User: What surface does this nanobody cover on its target, an RloB domain-containing protein from Hyphomicrobiales?

Target: MRPPYPRVLIVCEGAKTEVSYFEEIRQKSRIPSVNVRVIHSPLGQEPKQIIEGAEQEFGKTKAFEKVYAVFDRDAHLTYANAIVMAEARDNRFKNDEKRLVGFKAIVSVPSFEFWLLLHFADIKAALHRNAALQELKKYLPEYRKGMKGIFQCTEANLEIAIERAKALKATSFRLPGNDAYTDVHELVISLRNLKK

Starting nanobody: QVQLQESGGGLVQAGGSLRLSCAASGSTSSINAMGWYRQAPGKEREFVAAILTDGTTDYADSVKGRFTISRDNAKNTVYLQMNSLKPEDTAVYYCAVRTRLLPSKYYWGQGTQVTVSS

In silico complex, binder last:
């Protein structure tokens, strides 16, 4: 018997933080694990490898309707290739029900910690990776990569984080050279809407 | 690489209108935002208006309600309709685009002069 809503594959770059975060969202939303599968990249942590690993994982069952590759913009050359690779795959495959498969890159600049930081501060300027982490630790002093319960620690501010991420995109053209950016809000919204 | 060709500038009396155009060519498939900046003599270049590929628009407060940005995605061309022009709008207007691949890098046109006489 097929689940009543789309099956989603999420393939993450980060060692444990992103996997734990999205798994926690799945559990809190009471979504069955058959409908949302969250894994660490099987082929490596470079953006290109994350795309390749996501496609390989999709191919094992072909059951998913949406595939998300989640990564930071660290490796500039592999980053650009990964974006092109994701766009080339979007709506290119059909799954086991002959439905077109969405294939999306979910990117944070400089890193996933920037998404977390938006829960606590309205940051619109470009930050280096270390600065984003240091700023986040002012609000979450115990934060470390792989920390469990990070969604619980940030959930009370989720709506403002989503609005800050949306506003950042909408006004992003105003400041040349400012590349502070995250797509994570789009994936979070997609998961929240999945049970419709 | 993206190349930009601007047109439509000129001299106009206060209260008048102009329509600027900017056509993008070259490696255009990854363009995710197009827009306009301007630079008056002795001042810094400032944001005027932008349009994203999803149709979202953004305007500087000084032009909101008077200027309208629009886009023809098939031609990779952005337009700026400038109504109710004021002498303070006098500037060189630069077309700019941003790509998803290098979001911190803008490609710039050479600029087109807009002069609004009182």
């Amino acid at each position: 018997m097929r689940p009543p809503y789309p099956r989603v594959l999420i393939v993450c770059e980060g060692a444990k933080t992103e996997v734990s975060y999205f798994e926690e969202i799945r559990q809190k939303s009471r979504i069955p694990s058959v409908n949302v599968r969250v894994i660490h990249s099987p082929l490596g942590q470079e953006p290109k490898q994350i795309i390749e690993g996501a496609e390989q994982e999709f191919g094992k069952t072909k059951a998913f309707e949406k595939v998300y590759a989640v990564f930071d913009r660290d490796a500039h050359l592999t980053y650009a290739n990964a974006i092109v690779m994701a766009e080339a795959r979007d709506n290119r495959f059909k799954n086991d029900e002959k439905r077109l498969v969405g294939f999306k890159a979910i990117v944070s600049v400089p890193s996933f910690e920037f998404w977390l930081l938006l829960h606590f501060a309205d940051i619109k300027a470009a930050l280096h990776r270390n600065a984003a982490l240091q700023e986040l630790k002012k609000y979450l002093p115990e934060y470390r990569k792989g920390m469990k319960g990070i969604f619980q620690c940030t959930e009370a501010n989720l709506e403002i984080a989503i609005e800050r991420a949306k506003a950042l995109k909408a006004t992003s053209f105003r400041l040349p050279g400012n590349d502070a950016y995250t797509d994570v809000h789009e994936l979070v919204i997609s998961l929240r809407n999945l049970k419709k | 690489q993206v190349q930009l060709q601007e047109s439509g500038g000129g001299l106009v009396q206060a209260g008048g209108s102009l329509r600027l155009s900017c056509a993008a060519s070259g490696s255009t498939s990854s363009i995710n935002a197009m827009g306009w900046y301007r630079q008056a003599p002795g001042k810094e270049r400032e944001f005027v208006a932008a349009i994203l590929t999803d149709g979202t628009t953004d305007y500087a407060d000084s032009v909101k309600g008077r200027f309208t940005i629009s886009r023809d995605n098939a031609k990779n061309t952005v337009y700026l309709q400038m109504n109710s022009l004021k002498p303070e709008d006098t500037a060189v207007y630069y077309c700019a685009v941003r790509t998803r691949l290098l979001p911190s890098k803008y490609y710039w046109g050479q600029g087109t002069q807009v002069t609004v006489s009182s």

Reply: It covers the target's helix and loop from A170 to D179, plus a second helix bearing A80, I83, V84 and E87. Target F173 nestles among nanobody A33, Y37, F47, A50, A96, R98 and Y106. Both chains are numbered sequentially, without an antibody scheme. All structures and mutation effects here are computed, not measured.

User: In the nanobody, L52 grazes target K169 and A170, while S104 hydrogen-bonds backbone to backbone with target G177. How would L52I/S104P change the interaction?

Reply: It is predicted to weaken it. I52 packs more closely, but P104 loses the bond, as expected for a residue with no backbone NH.

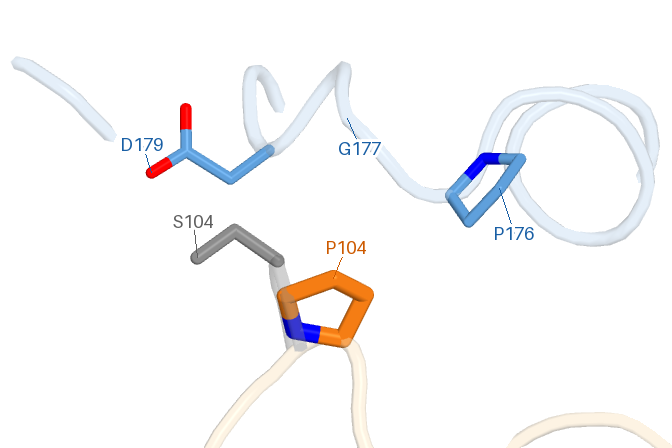
S104P near target P176, G177 and D179, with old side chains gray, new ones orange and target residues blue. Only one of the repeated predictions is pictured each time, with dashes for its possible hydrogen bonds; the discussion ignores those that don't recur across predictions.

User: T56 touches target A170, and D58 forms a salt bridge with target R174. Tell me whether T56I/D58Y gains or loses affinity.

Reply: It loses much of its predicted affinity, with no reliable pose. Tyrosine cannot replace the charge pairing, a plausible cause.

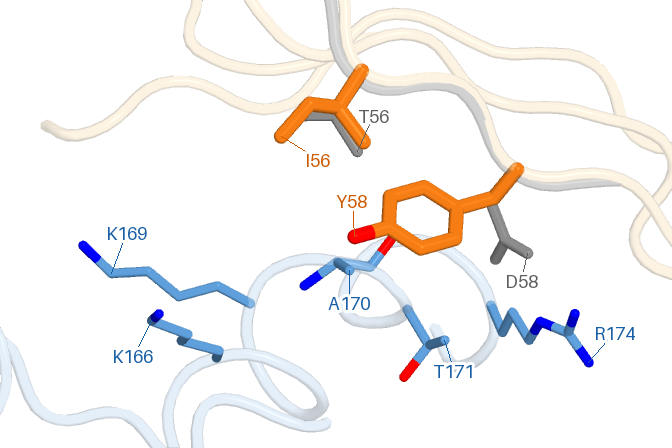
T56I/D58Y overlaid on the parent's pose, near target A170, T171 and R174.

User: L101 rests on target A80, I83 and V84; P103 brushes target R73 and D179. In what direction, if any, would L101W/P103N move binding?

Reply: Sharply downward, by prediction, leaving the placement uncertain. Tryptophan may be too bulky against that helix, though P103N could contribute.

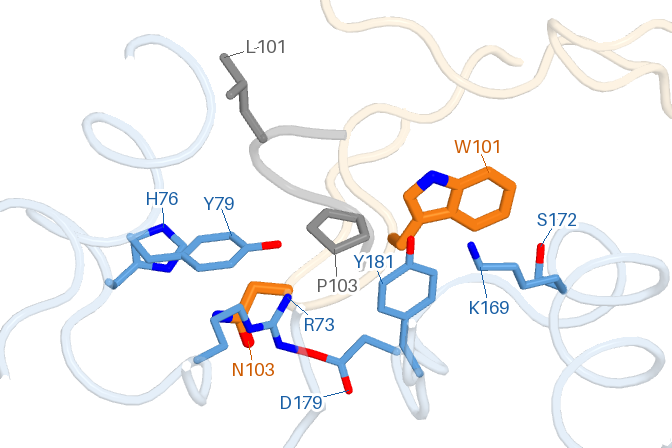
L101W/P103N overlaid on the parent's pose, near target R73, Y79 and D179.

User: Besides D58's bridge, Y59's backbone bonds to target R174. What would D58R/Y59T do to the interaction?

Reply: It would greatly weaken it, the modelling suggests, and no dependable complex emerges. R58 would face another positive charge, probably repelling it.

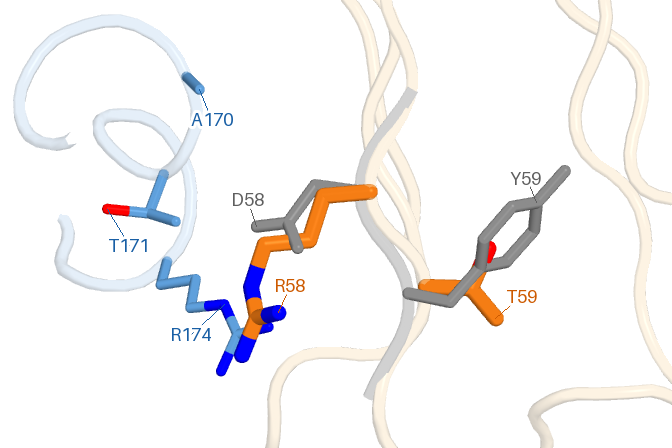
D58R/Y59T overlaid on the parent's pose, near target T171 and R174.

User: L102 has no lasting contact. Y106 lies against target F173 and P176 and bonds to the backbone of target S172 and F173. Does L102D/Y106R gain or lose affinity?

Reply: It gains predicted affinity and becomes the parent. R106 preserves tyrosine's contacts, and D102 approaches target R73, perhaps drawn by its charge. Nanobody S29 and S30 now hydrogen-bond to target E87, and N32 to target Y181. Neither mutation can be credited alone.

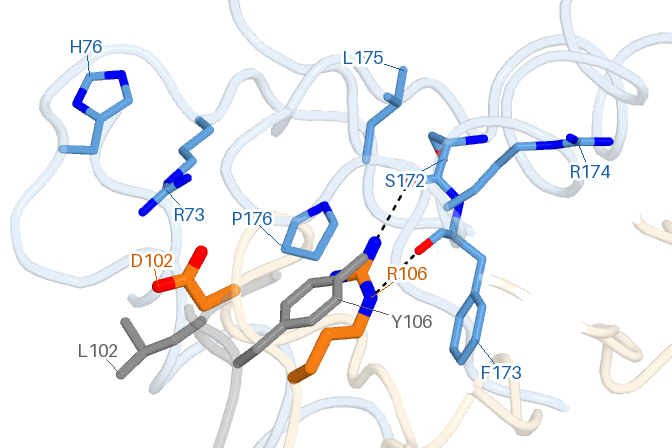
L102D/Y106R near target R73, S172, F173 and P176.

User: R98 bonds to target K169 and S172 and leans on F173. R100 pairs with target E87 and D183. Which way would R98F/R100Y move binding?

Reply: Far downward in the predictions, with no settled pose. Aromatic rings probably cannot replace the arginines' salt bridges and hydrogen bonds.

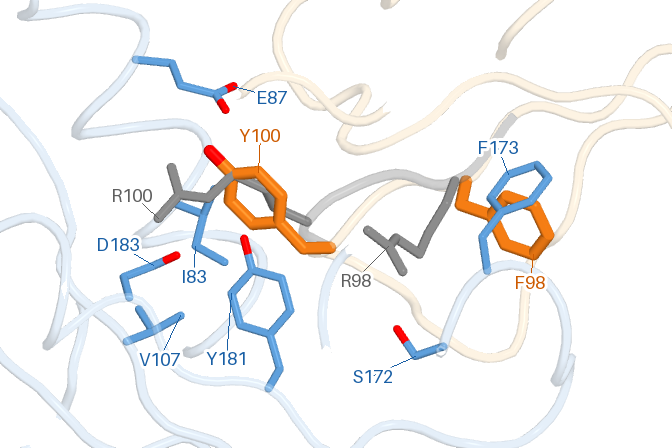
R98F/R100Y overlaid on the parent's pose, near target E87, S172 and D183.

User: S30 bonds to target E87, and N32 to target Y181. How would S30W/N32K affect the interaction?

Reply: It is expected to weaken it greatly. W30 lies on target V84 and E87, K32 only skims Y181, and nanobody S29 and S104 lose their bonds too. Short polar side chains seem better suited here.

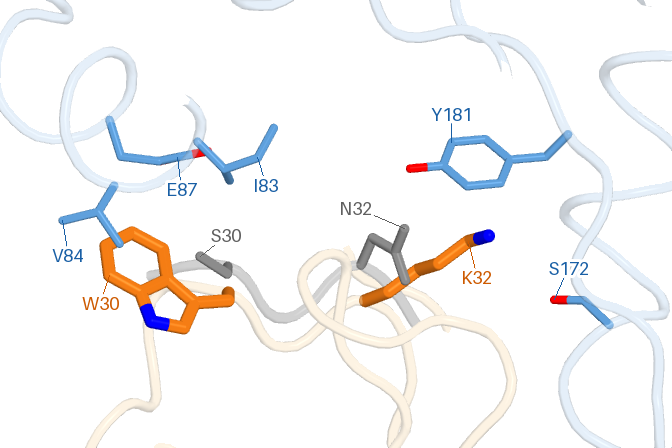
S30W/N32K near target V84, E87 and Y181.

User: R98 and R106 both touch target F173 and bond around S172. Tell me whether R98Y/R106W gains or loses affinity.

Reply: Predicted affinity drops steeply, with no trustworthy pose. Tyrosine was tolerated at 106, so suspicion falls on losing R98 or on tryptophan's bulk.

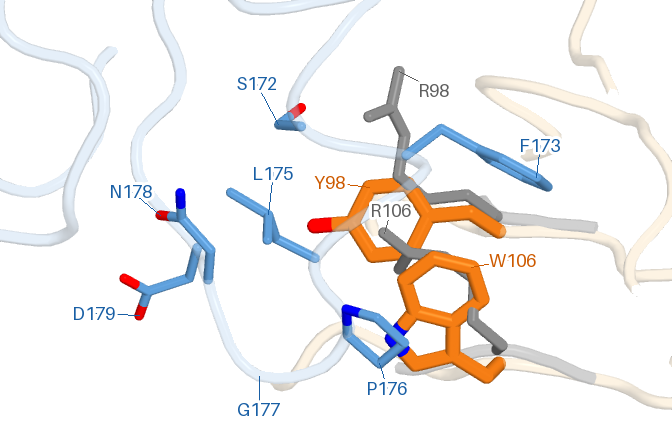
R98Y/R106W overlaid on the parent's pose, near target S172, F173 and P176.

User: S29 bonds to target E87, and D102 lightly touches target R73. In what direction would S29D/D102Y move binding?

Reply: Downward, as modelled. D29 loses the bond, plausibly because two acids repel, and Y102 leaves R73 to graze target A80.

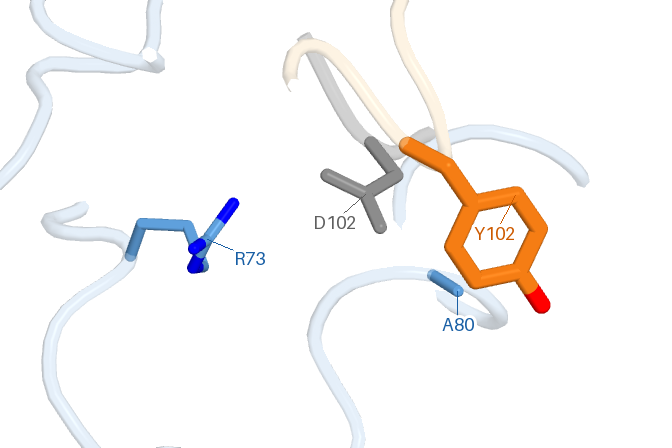
D102Y near target R73 and A80.

User: D58 pairs with target R174, and R106 bonds to the backbone of target S172 and F173. How would D58I/R106P change the interaction?

Reply: It would weaken it severely, the prediction says, leaving no credible pose. Neither new side chain can form those polar links, which likely matters.

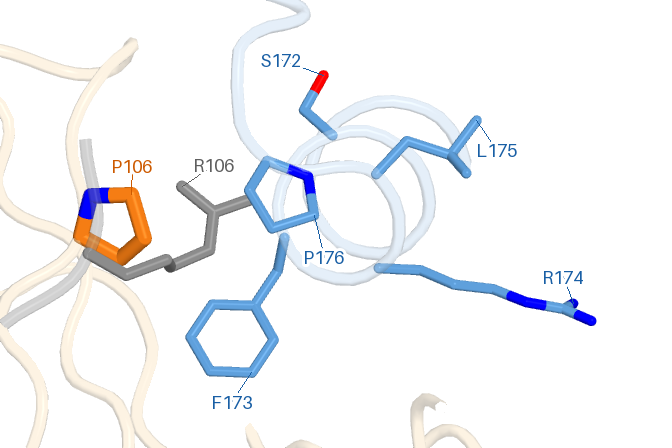
R106P near target S172, F173 and P176.

User: L52 now sits against target K169 and A170, with D102 still beside target R73. Does L52F/D102N gain or lose affinity?

Reply: It loses heavily in computed affinity. F52 reaches target F173, while nanobody A96 loses that contact and S30 its bond to target E87. The ring may crowd the pocket, and N102, still near R73, lacks the complementary charge.

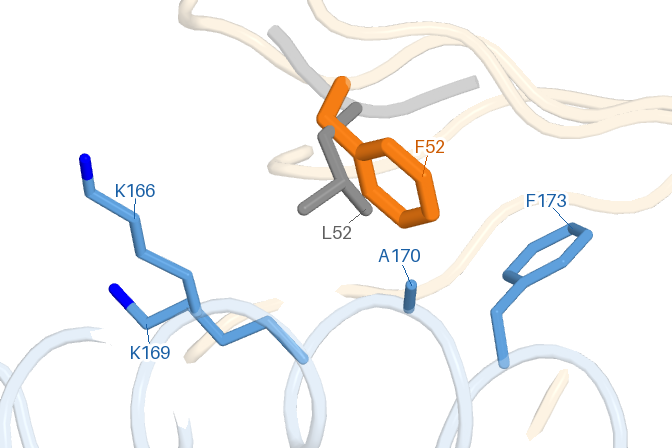
L52F near target K169, A170 and F173.

User: L52 contacts target K169 and A170; S104 touches target D179 and bonds to G177. Which way, if any, would L52V/S104G move binding?

Reply: Upward, by prediction, making this the parent. V52 keeps leucine's contacts, and G104 keeps the backbone bond without a side chain. Nanobody R100 adds a backbone bond to target Y79 and packs against Y181. Smaller residues may let the loops settle better.

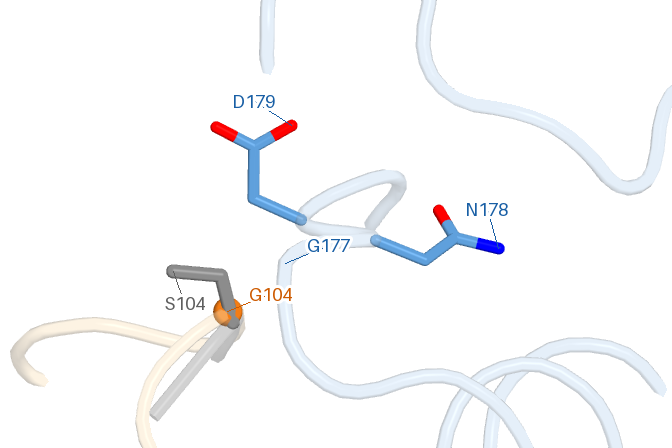
S104G near target G177, N178 and D179.

User: A50 touches target F173, and G104 bonds to target G177. What would A50K/G104T do to the interaction?

Reply: It is predicted to weaken it drastically, with no clear docking position. Lysine probably overfills the F173 pocket, and branched threonine may strain the loop.

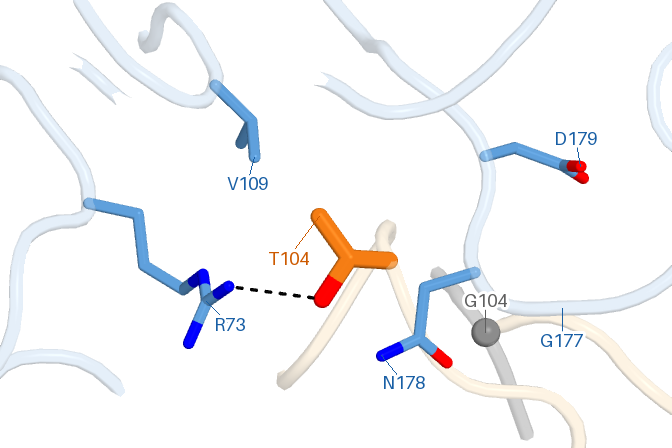
G104T near target G177, N178 and D179.

User: R100 engages target Y79, I83, A105, Y181 and D183, and G104 holds target G177. Tell me whether R100F/G104Q gains or loses affinity.

Reply: It loses a great deal in the modelling, and the pose is unresolved. Phenylalanine cannot bridge to D183, a likely cost, though glutamine may also fit poorly.

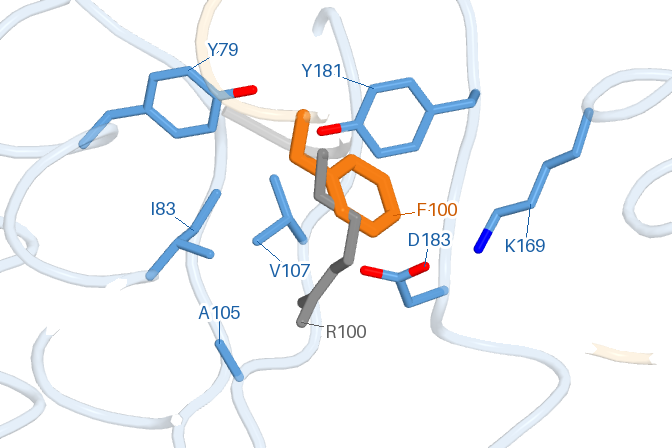
R100F near target I83, A105, Y181 and D183.

User: A50 meets target F173, and L101 meets target A80, I83 and V84. In what direction would A50S/L101F move binding?

Reply: Steeply downward, as computed. S50 still touches F173, and F101 loses only V84, so the contacts hardly explain so large a drop.

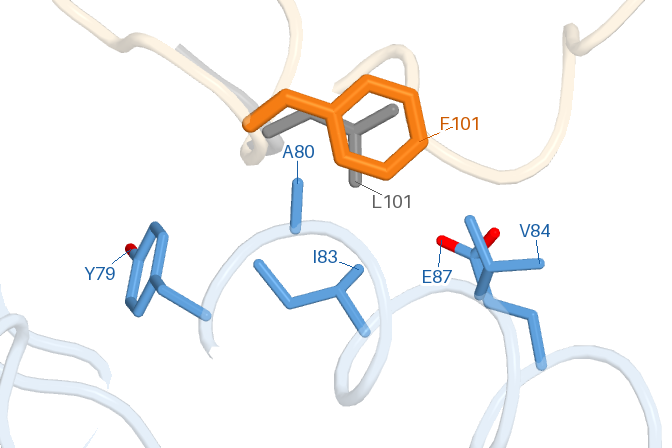
L101F near target A80, I83 and V84.

User: M34 and G35 both just brush target F173. How would M34A/G35L change the interaction?

Reply: It is expected to weaken it greatly. The nanobody docks differently, with A34 making no steady contact and L35 against target V84, E87 and A88. Leucine may fill the space F173 needs.

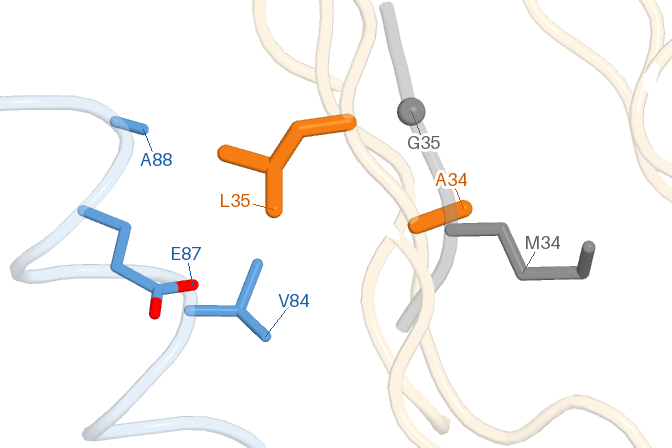
M34A/G35L near target V84, E87 and A88, with the parent overlaid on the mutant's pose.

User: A33 borders target F173, and R100 bridges to target D183. Does A33M/R100N gain or lose affinity?

Reply: Predicted affinity falls a long way, without a convincing pose. Methionine may crowd F173, and asparagine lacks arginine's reach and charge.

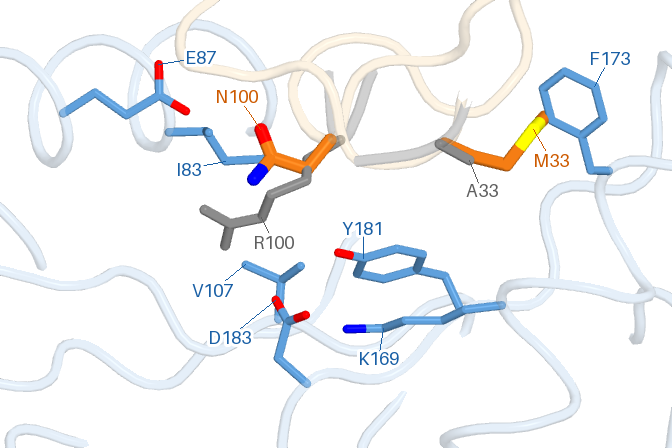
A33M/R100N overlaid on the parent's pose, near target F173, Y181 and D183.

User: N32 bonds to target Y181, and P103 now rests on target D179 and Y181. Which way would N32D/P103Q move binding?

Reply: Upward in the predictions, so it becomes the parent. D32 keeps its bond, and Q103 retains the packing while hydrogen-bonding to target R73 and Y79. Nanobody D102 forms a salt bridge with R73, and R100 bonds to Y181. This network plausibly outweighs L101's lost contact with target V84.

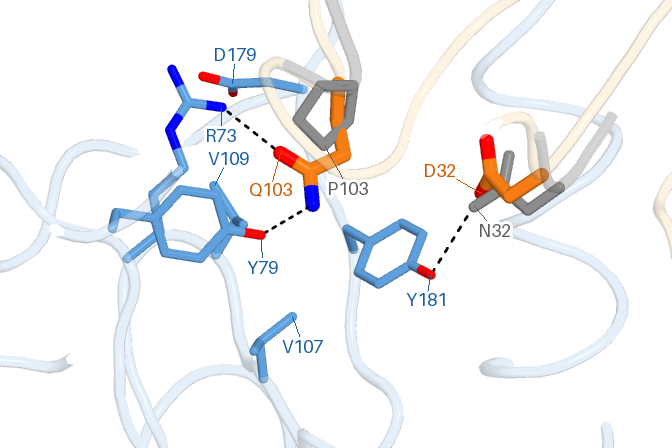
N32D/P103Q near target R73, Y79, D179 and Y181.

User: Which design comes out best, and what does this target want?

Reply: The best carries N32D/L52V/L102D/P103Q/S104G/Y106R. It is predicted to bind far better than the start, with a confidently modelled interface.

Final nanobody: QVQLQESGGGLVQAGGSLRLSCAASGSTSSIDAMGWYRQAPGKEREFVAAIVTDGTTDYADSVKGRFTISRDNAKNTVYLQMNSLKPEDTAVYYCAVRTRLDQGKRYWGQGTQVTVSS

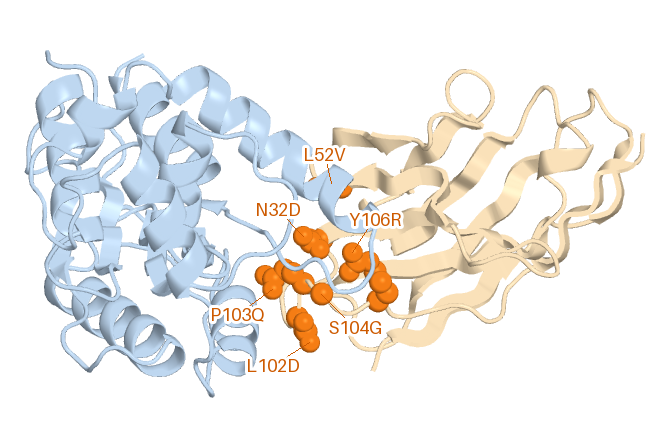
The final complex, with the target pale blue, the nanobody pale orange and changed side chains as orange spheres.

The predictions favor a roomy pocket for target F173, with small nanobody residues at 33, 35 and 50 and the framework aromatics Y37 and F47 alongside. They favor modest aliphatics, V52 and L101, against the helices, and glycine at 104 beside target G177.

Around that core, they favor matched charges: nanobody D58 with target R174, R100 with target D183, and D102 with target R73. Nanobody R98 and R106 bond along the target backbone, S29 and S30 to target E87, D32 to target Y181, and Q103 to target R73 and Y79.

They disfavor crowding F173, aromatics replacing those arginines or the two aliphatics, like charges facing each other, and proline at 104 or 106. Because every mutant carries two mutations, these single-position preferences remain inferences.